The binder covers a patch of an actinomycete [acyl-carrier-protein] S-malonyltransferase where aromatic strand residues and hydrophobic loop residues lie among several arginines. It is a 73-residue minibinder that meets this surface mainly through its first helix and the following loop. All structures and binding effects here are computed rather than measured, and may be mistaken.

Target: MAVALFFPGLIPTRFDAISEFVTTNDHAKRRFAEADEVLGYSLADAYREASIYDWEVFETGFMALTLALADCAQARHGGRPAVCGGQSFGAFMAAVWAGALTYPDALELIRRSVAVETDYFDSLQEPLGCHFFYRLPHDTVQRLVEETRARGEWIELSVVLDEEVHAVSASLRSLERFEQRVREEGGFPFYTMNRAEHCSAVSGLRTRLHDEVYGTVPWNAPGIPVVSDVDGRLLTDPEEIKQDLLDGWTTPVHWQTILRGLQTAAVDEVWIPGPRNMFARITNKSIPTRVITPKTALEP

Starting binder, the first working design: DELEELLEIARELVDPVAFMKAGSNATLKFAAAEIVDRDGKRILRIRRAFVNPNTGEFYDYEQEFDLDALLRR

The two are predicted to dock like this:
Amino acid sequence: MAVALFFPGLIPTRFDAISEFVTTNDHAKRRFAEADEVLGYSLADAYREASIYDWEVFETGFMALTLALADCAQARHGGRPAVCGGQSFGAFMAAVWAGALTYPDALELIRRSVAVETDYFDSLQEPLGCHFFYRLPHDTVQRLVEETRARGEWIELSVVLDEEVHAVSASLRSLERFEQRVREEGGFPFYTMNRAEHCSAVSGLRTRLHDEVYGTVPWNAPGIPVVSDVDGRLLTDPEEIKQDLLDGWTTPVHWQTILRGLQTAAVDEVWIPGPRNMFARITNKSIPTRVITPKTALEP
Amino acid sequence: DELEELLEIARELVDPVAFMKAGSNATLKFAAAEIVDRDGKRILRIRRAFVNPNTGEFYDYEQEFDLDALLRR
Repeated sequence: MAVALFFPGLIPTRFDAISEFVTTNDHAKRRFAEADEVLGYSLADAYREASIYDWEVFETGFMALTLALADCAQARHGGRPAVCGGQSFGAFMAAVWAGALTYPDALELIRRSVAVETDYFDSLQEPLGCHFFYRLPHDTVQRLVEETRARGEWIELSVVLDEEVHAVSASLRSLERFEQRVREEGGFPFYTMNRAEHCSAVSGLRTRLHDEVYGTVPWNAPGIPVVSDVDGRLLTDPEEIKQDLLDGWTTPVHWQTILRGLQTAAVDEVWIPGPRNMFARITNKSIPTRVITPKTALEP
Repeated sequence: DELEELLEIARELVDPVAFMKAGSNATLKFAAAEIVDRDGKRILRIRRAFVNPNTGEFYDYEQEFDLDALLRR
């Protein structure tokens, strides 16, 4: 039986939803303790007090959480995943799990990247964002994008995860109107980032991240292949993994691309370590899926 | 059943909305997804209320959807 370990994308999760896991589970305690050493502060305490846009805390906390859930899955079910991958931010956890980055190096890469990202977006003429919403038909999403463009406003489709989840990047002002239209059409808005991503408009950020951060850390040969969320290839070269993570910033995410990569790897089952079941429903439509959440990890 | 799935999704959205509005330490005061009958239509009502325990800010958030129209998609 071939297993893929698939890391979900970043999703806001209140500390109360994860606190028992973080404070009592041995794998979680180890991942957070090592993060504390790298960061120089208590990550769990910082996460508890974080606002939505404390990106360093949010991203490093999510990495620590999902890697700990993956550790739990491996310990409980045995065996070794034959491949790994991730959606969006989840691709960084896959790079760590596969050994392309050490965990300390990945945490430092996040810290330095957040500084560059913050400077980049703060320098722009207008604030940009990325708005995530649930359960709107793809044709309806495309029509709303066309309506926005017809008003002369920039917008790009950033994420398409089947008919379940979509995201669009635009100015924050345009996203306020877009969110209202999503509600009128019966969709479920749930998250707006204060940065644009998965769109061609941020190619300048990609260049800065390469030159100032990603190019300055060691990238290692992975121990297992990594499935690209950019083009679905199985990646085994450290330079290709680095470029793939950078390319993610400028490339829309499509579930079908990820699915083709998992199918090329011929996996029989997918393990999803994350705080929510949302991505499991999408994945389980195509490949048998095992979900690892804080709740299930704490069960005997 | 599509209705049970939709109600589960609505409940799953509570946590991200709370975090978005009031941060990681938001105290959830009320969260419900319920179906009400209004003028012969079934309405899915999603209600959420949060407080930030450090600032005392209170957020009350309600959305309504025509359930039958939503399920026909």

## Trial 1

Problem: Would Phe19 to Tyr with Asn25 to Thr tighten or loosen the grip on the target?

Solution: Loosen it, by prediction. Helical Phe19 rests against target Pro12, Thr13, Ile52 and Phe58, and loop residue Asn25 against target Arg48. The variant cannot be placed reliably, so its contacts are unknown, but a hydroxyl may suit that largely nonpolar pocket poorly.

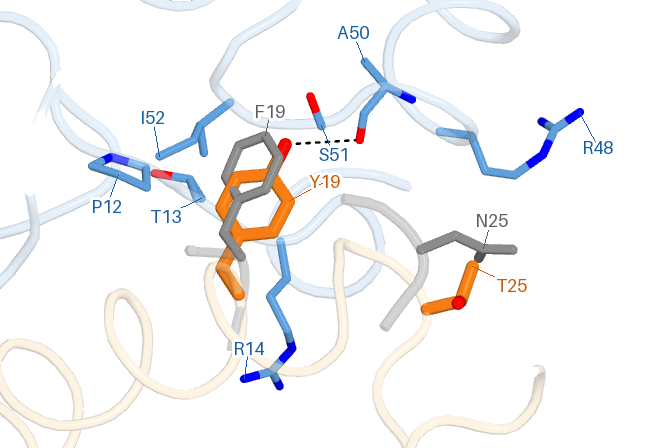
Phe19 to Tyr and Asn25 to Thr (old gray, new orange), with target Pro12, Arg48 and Ile52 in blue. The close-ups each come from a single predicted structure, whose polar contacts are dashed; the text counts only contacts that most of the models share.

## Trial 2

Problem: How do Phe19 to Met, Ala26 to Ile and Leu70 to Phe affect binding?

Solution: Negatively, the prediction suggests. Originally, Ala26's loop backbone hydrogen-bonds to target Arg14, and second-helix Leu70 touches target Phe188. No dependable arrangement emerges afterward. Losing the Phe19 ring is one possible cause.

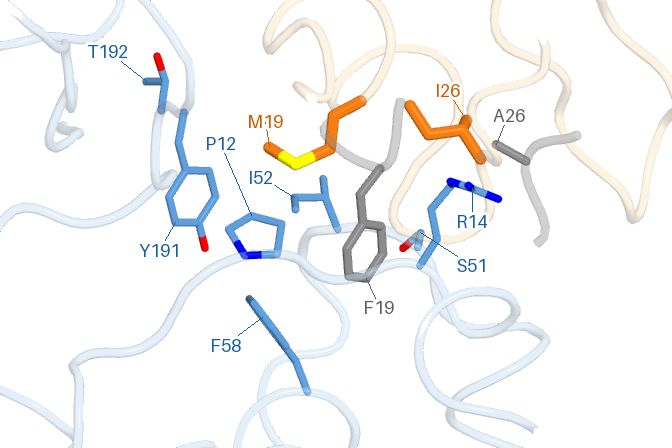
Phe19 to Met and Ala26 to Ile, overlaid on the earlier pose, with target Arg14, Ile52 and Phe58.

## Trial 3

Problem: Do Phe19 to Val and Gly23 to Leu strengthen or weaken the complex?

Solution: They are predicted to weaken it, leaving its geometry uncertain. Valine may underfill the Phe19 pocket, while leucine may crowd the loop where Gly23 grazes target Arg14, Ala50 and Ser51.

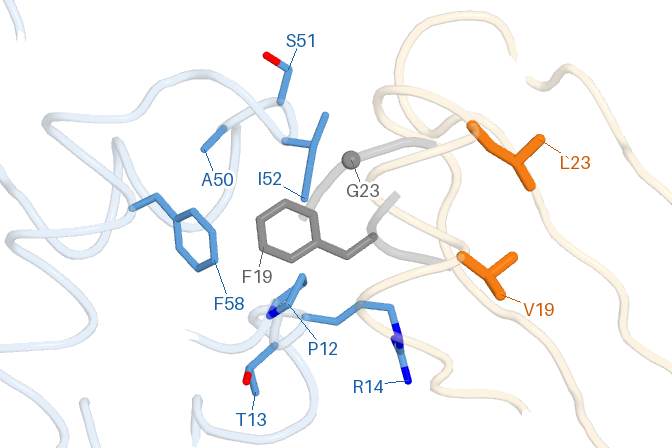
Phe19 to Val and Gly23 to Leu, overlaid on the earlier pose, with target Ala50, Ser51 and Ile52.

## Trial 4

Problem: Are Ala18 to Ser and Ala26 to Gly likely to harm binding?

Solution: Yes, harm is expected. Both alanines contact target Arg14, and the variant has no trustworthy placement. Serine may destabilize the first helix, and glycine may slacken the loop.

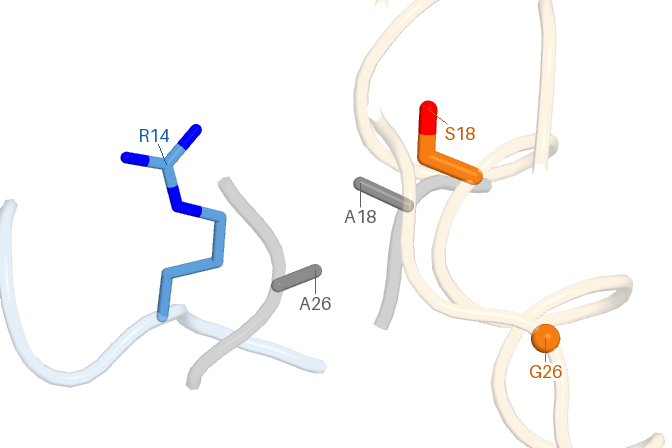
Ala18 to Ser and Ala26 to Gly, with target Arg14.

## Trial 5

Problem: Would Glu5 to Leu with Ala26 to Gly tighten or loosen the grip?

Solution: Loosen it, as modelled. The new contacts are unresolved, but leucine cannot keep helical Glu5's salt bridge to target Arg281. Gly26, shared with trial 4, is also suspect.

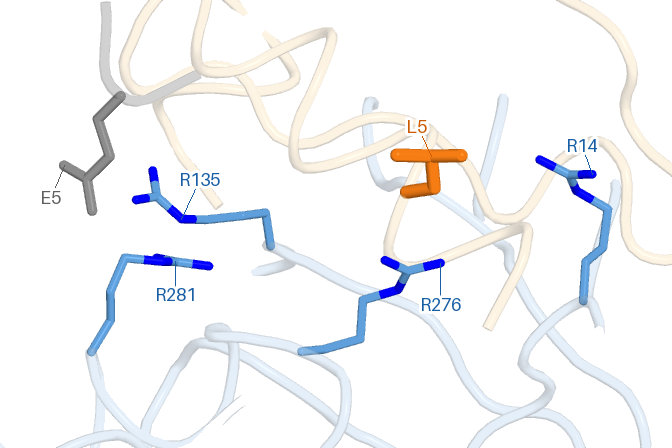
Glu5 to Leu, overlaid on the earlier pose, with target Arg135 and Arg281.

## Trial 6

Problem: What impact do Met20 to Val and Tyr61 to His have on binding?

Solution: Negative, by prediction, with no clear docking. Met20 lies against target Ile52, Tyr191 and Thr192, whereas strand residue Tyr61 has no lasting target contact. Valine, shorter and less suited to helices, seems the likelier cause.

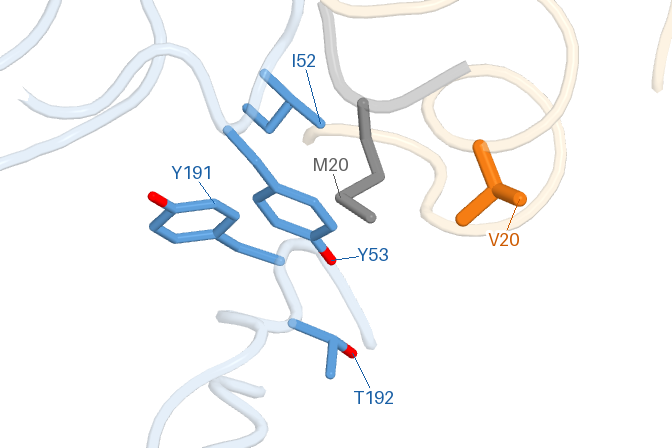
Met20 to Val, overlaid on the earlier pose, with target Ile52, Tyr191 and Thr192.

## Trial 7

Problem: Do Glu12 to Ala, Met20 to Arg and Leu28 to Phe strengthen or weaken the complex?

Solution: They weaken the modelled complex and leave it poorly defined. Alanine gives up helical Glu12's salt bridge to target Arg281, and arginine may be costly to bury at position 20. Strand residue Leu28 only brushes target Arg14 beforehand.

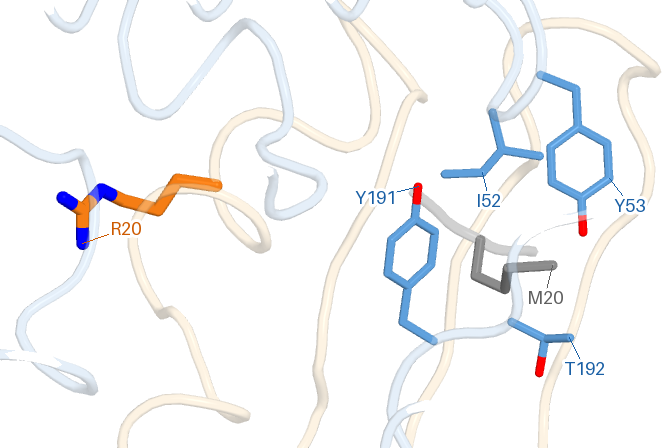
Met20 to Arg, overlaid on the earlier pose, with target Ile52 and Tyr191.

## Trial 8

Problem: Are Ser24 to Ala and Gln63 to Tyr likely to harm binding?

Solution: Yes, they are predicted to. Ser24 hydrogen-bonds to the backbone of target Phe15, Tyr47 and Ala50, and strand residue Gln63 touches target Arg183. Losing serine's hydroxyl may unfasten the loop, though no reliable pose shows this.

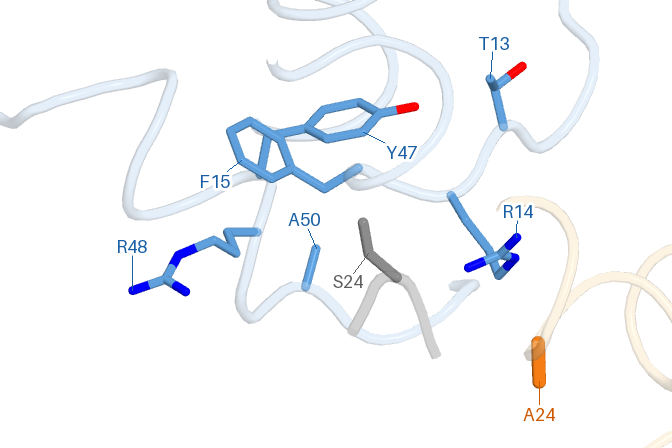
Ser24 to Ala, overlaid on the earlier pose, with target Phe15, Tyr47 and Ala50.

## Trial 9

Problem: Would Leu28 to Met with Arg73 to Asn tighten or loosen the grip?

Solution: The computed grip loosens, and the binder's position becomes doubtful. Terminal Arg73 touches target Pro137 and hydrogen-bonds to the backbone of target Glu185. Asparagine may fall short of both, though Met28 could also matter.

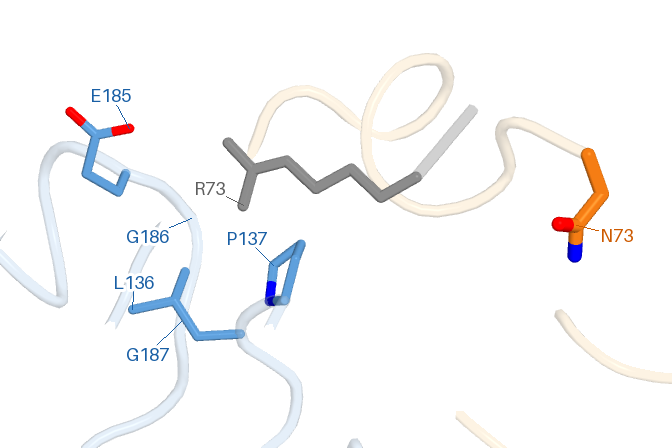
Arg73 to Asn, overlaid on the earlier pose, with target Pro137 and Glu185.

## Trial 10

Problem: How do Met20 to Gln, Ser24 to Ala and Gln63 to Tyr affect binding?

Solution: Negatively, by prediction, with no convincing placement. The last two substitutions already fare badly together in trial 8, so this says little about Gln20. The starting binder remains the working design.

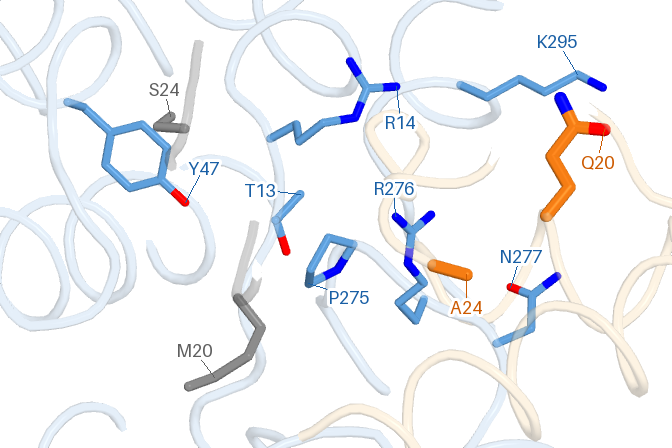
Ser24 to Ala and Met20 to Gln, overlaid on the earlier pose, with target Arg14, Tyr47 and Arg276.

## Trial 11

Problem: Do Pro16 to Ile, Met20 to Gln and Arg72 to Gly strengthen or weaken the complex?

Solution: They greatly strengthen it, as modelled, and all enter the working design. Ile16 keeps proline's contacts with target Ile11 and Phe190 and adds target Pro12 and Tyr191. Gln20 still touches target Ile52 and Tyr191, and hydrogen-bonds to the target backbone at Phe190 and Thr192. Position 72 has no steady contact either way. Fuller packing, a more regular helix and new hydrogen bonds may all contribute.

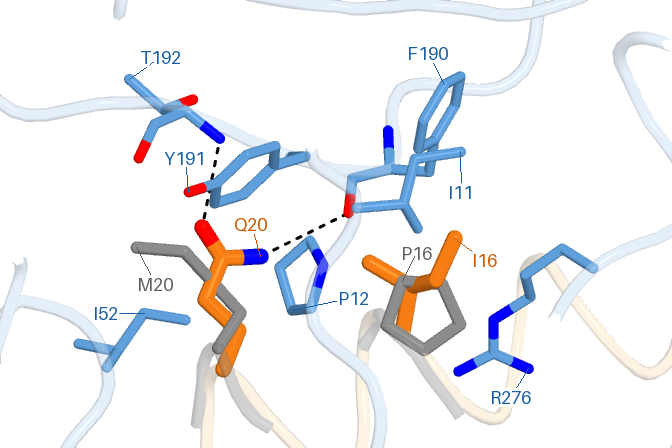
Met20 to Gln and Pro16 to Ile, with target Ile11, Phe190, Tyr191 and Thr192.

## Trial 12

Problem: Are Glu2 to Asn, Ile16 to Phe and Gln63 to Glu likely to harm binding?

Solution: Yes, harm is predicted, so none is kept. Phe16 loses target Ile11, and binder Leu13 loses target Met278, suggesting that the ring displaces the helix. Glu63's new salt bridge to target Arg183 apparently cannot compensate, and Asn2 merely skims target Arg135.

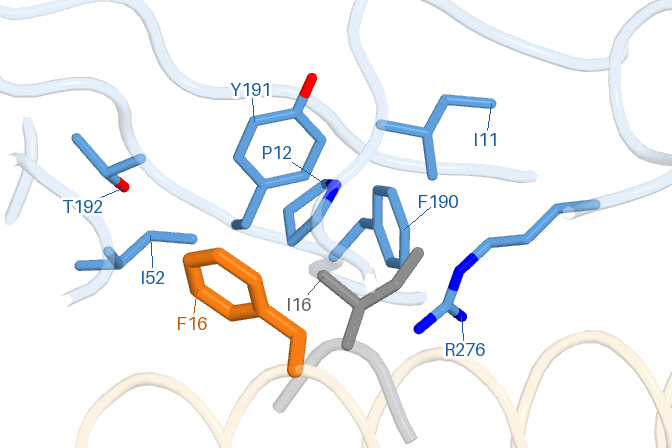
Ile16 to Phe, with target Ile11, Pro12 and Phe190.

## Trial 13

Problem: Would Glu12 to Asp with Ala26 to Ile tighten or loosen the grip?

Solution: Tighten it, by prediction, and both are kept. Position 12 trades hydrogen bonds with target Asn277 and Met278 for a salt bridge to target Arg276. Ile26 lies against target Arg14, replacing a backbone hydrogen bond. Either exchange could supply the gain, and Ile26 now seems a less likely cause of trial 2's setback.

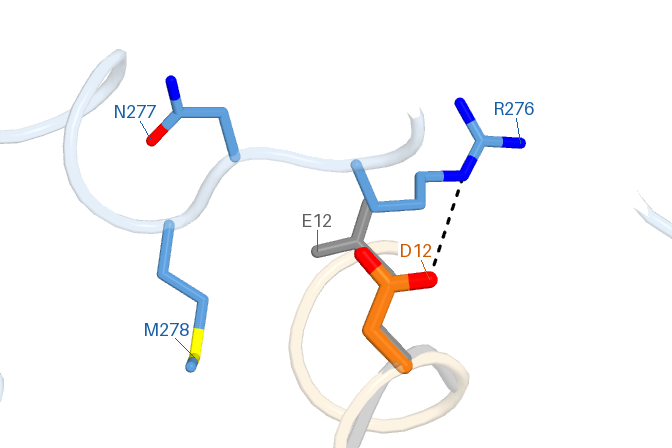
Glu12 to Asp, with target Arg276, Asn277 and Met278.

## Trial 14

Problem: What impact do Asn25 to Ala and Ala69 to Arg have on binding?

Solution: Positive, as computed, and both join the working design. Ala25 gives up asparagine's hydrogen bonds to target Arg48 and Glu49, instead touching that glutamate and pairing backbones with target Ala50. Binder Gly23 pairs likewise with target Ile52, and Gln20 bonds to target Tyr53, suggesting a better-seated loop and helix end. Second-helix position 69 swaps a backbone hydrogen bond to target Arg135 for contact with target Gly186.

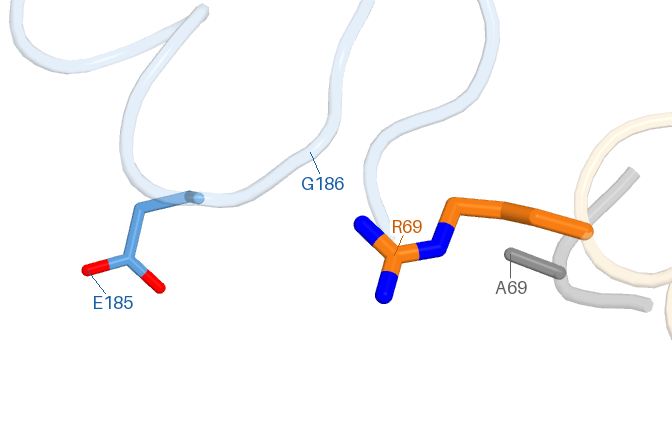
Ala69 to Arg, with target Glu185 and Gly186.

## Trial 15

Problem: Do Glu8 to Gln and Phe50 to Tyr strengthen or weaken the complex?

Solution: Neither, by prediction, so the working design stands. Helical position 8 hardly reaches target Asn277 in either form, and either ring at strand position 50 rests on target Arg14.

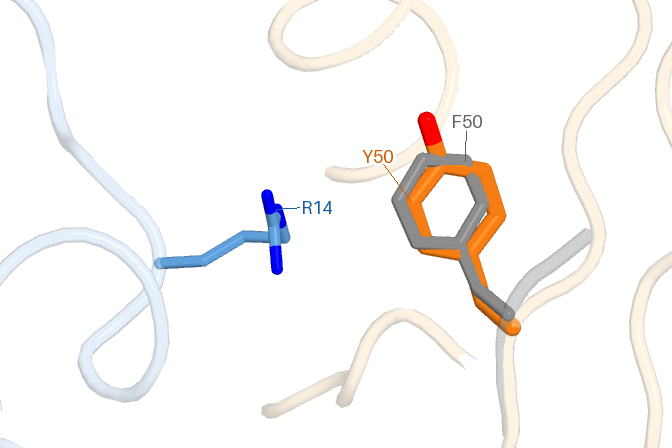
Phe50 to Tyr, with target Arg14.

## Trial 16

Problem: Are Leu3 to Tyr, Val17 to Ile and Ile26 to Ala likely to harm binding?

Solution: Yes, severe harm is predicted, and none is kept. Position 3 stays off the target, and position 17 retains target Phe190. Ala26 regains its backbone bond to target Arg14 but loses the packing, while the Gly23 and Gln20 bonds gained in trial 14 disappear. Ile26 may therefore brace the loop, although its effect is not isolated.

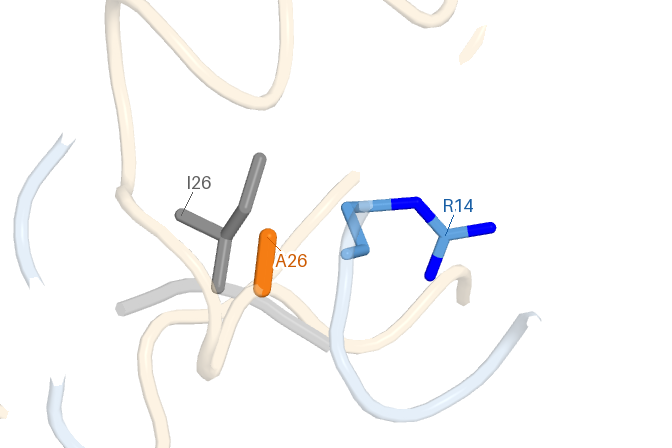
Ile26 to Ala, with target Arg14.

## What the target wants

The best design comes from trial 14, carries the substitutions of trials 11 and 13 too, and is predicted to bind far better than the start.

Final binder: DELEELLEIARDLVDIVAFQKAGSAITLKFAAAEIVDRDGKRILRIRRAFVNPNTGEFYDYEQEFDLDRLLGR

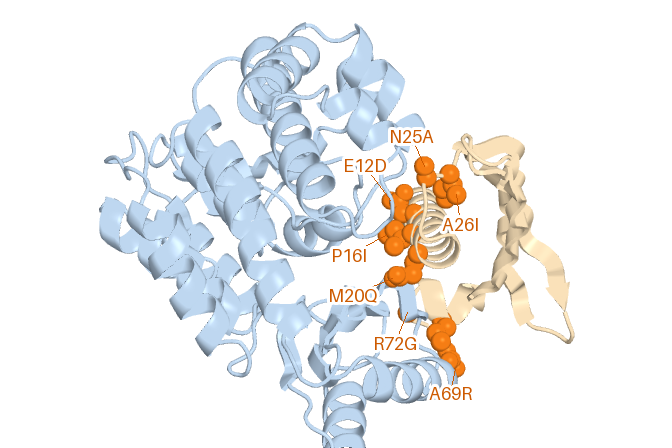
The final complex, with the target pale blue, the binder pale orange and substituted side chains as orange spheres.

The predictions favor a hydrophobic first-helix face built from Ile9, Leu13, Ile16, Val17 and Phe19, covering target Tyr134, Met278, Phe190, Pro12 and Ile52. Beside it, Gln20 supplies an amide that hydrogen-bonds to the target's backbone. Acidic binder positions 2, 5, 12 and 15 pair with target Arg281, Arg276 and Arg14.

In the binder's loop, they favor small Gly23 and Ala25 for backbone pairing, a retained Ser24, and branched Ile26 against target Arg14. They caution against replacing Phe19, putting phenylalanine at 16, putting valine or arginine at 20, or shrinking 26. Because every trial combines substitutions, each single-position preference remains an inference.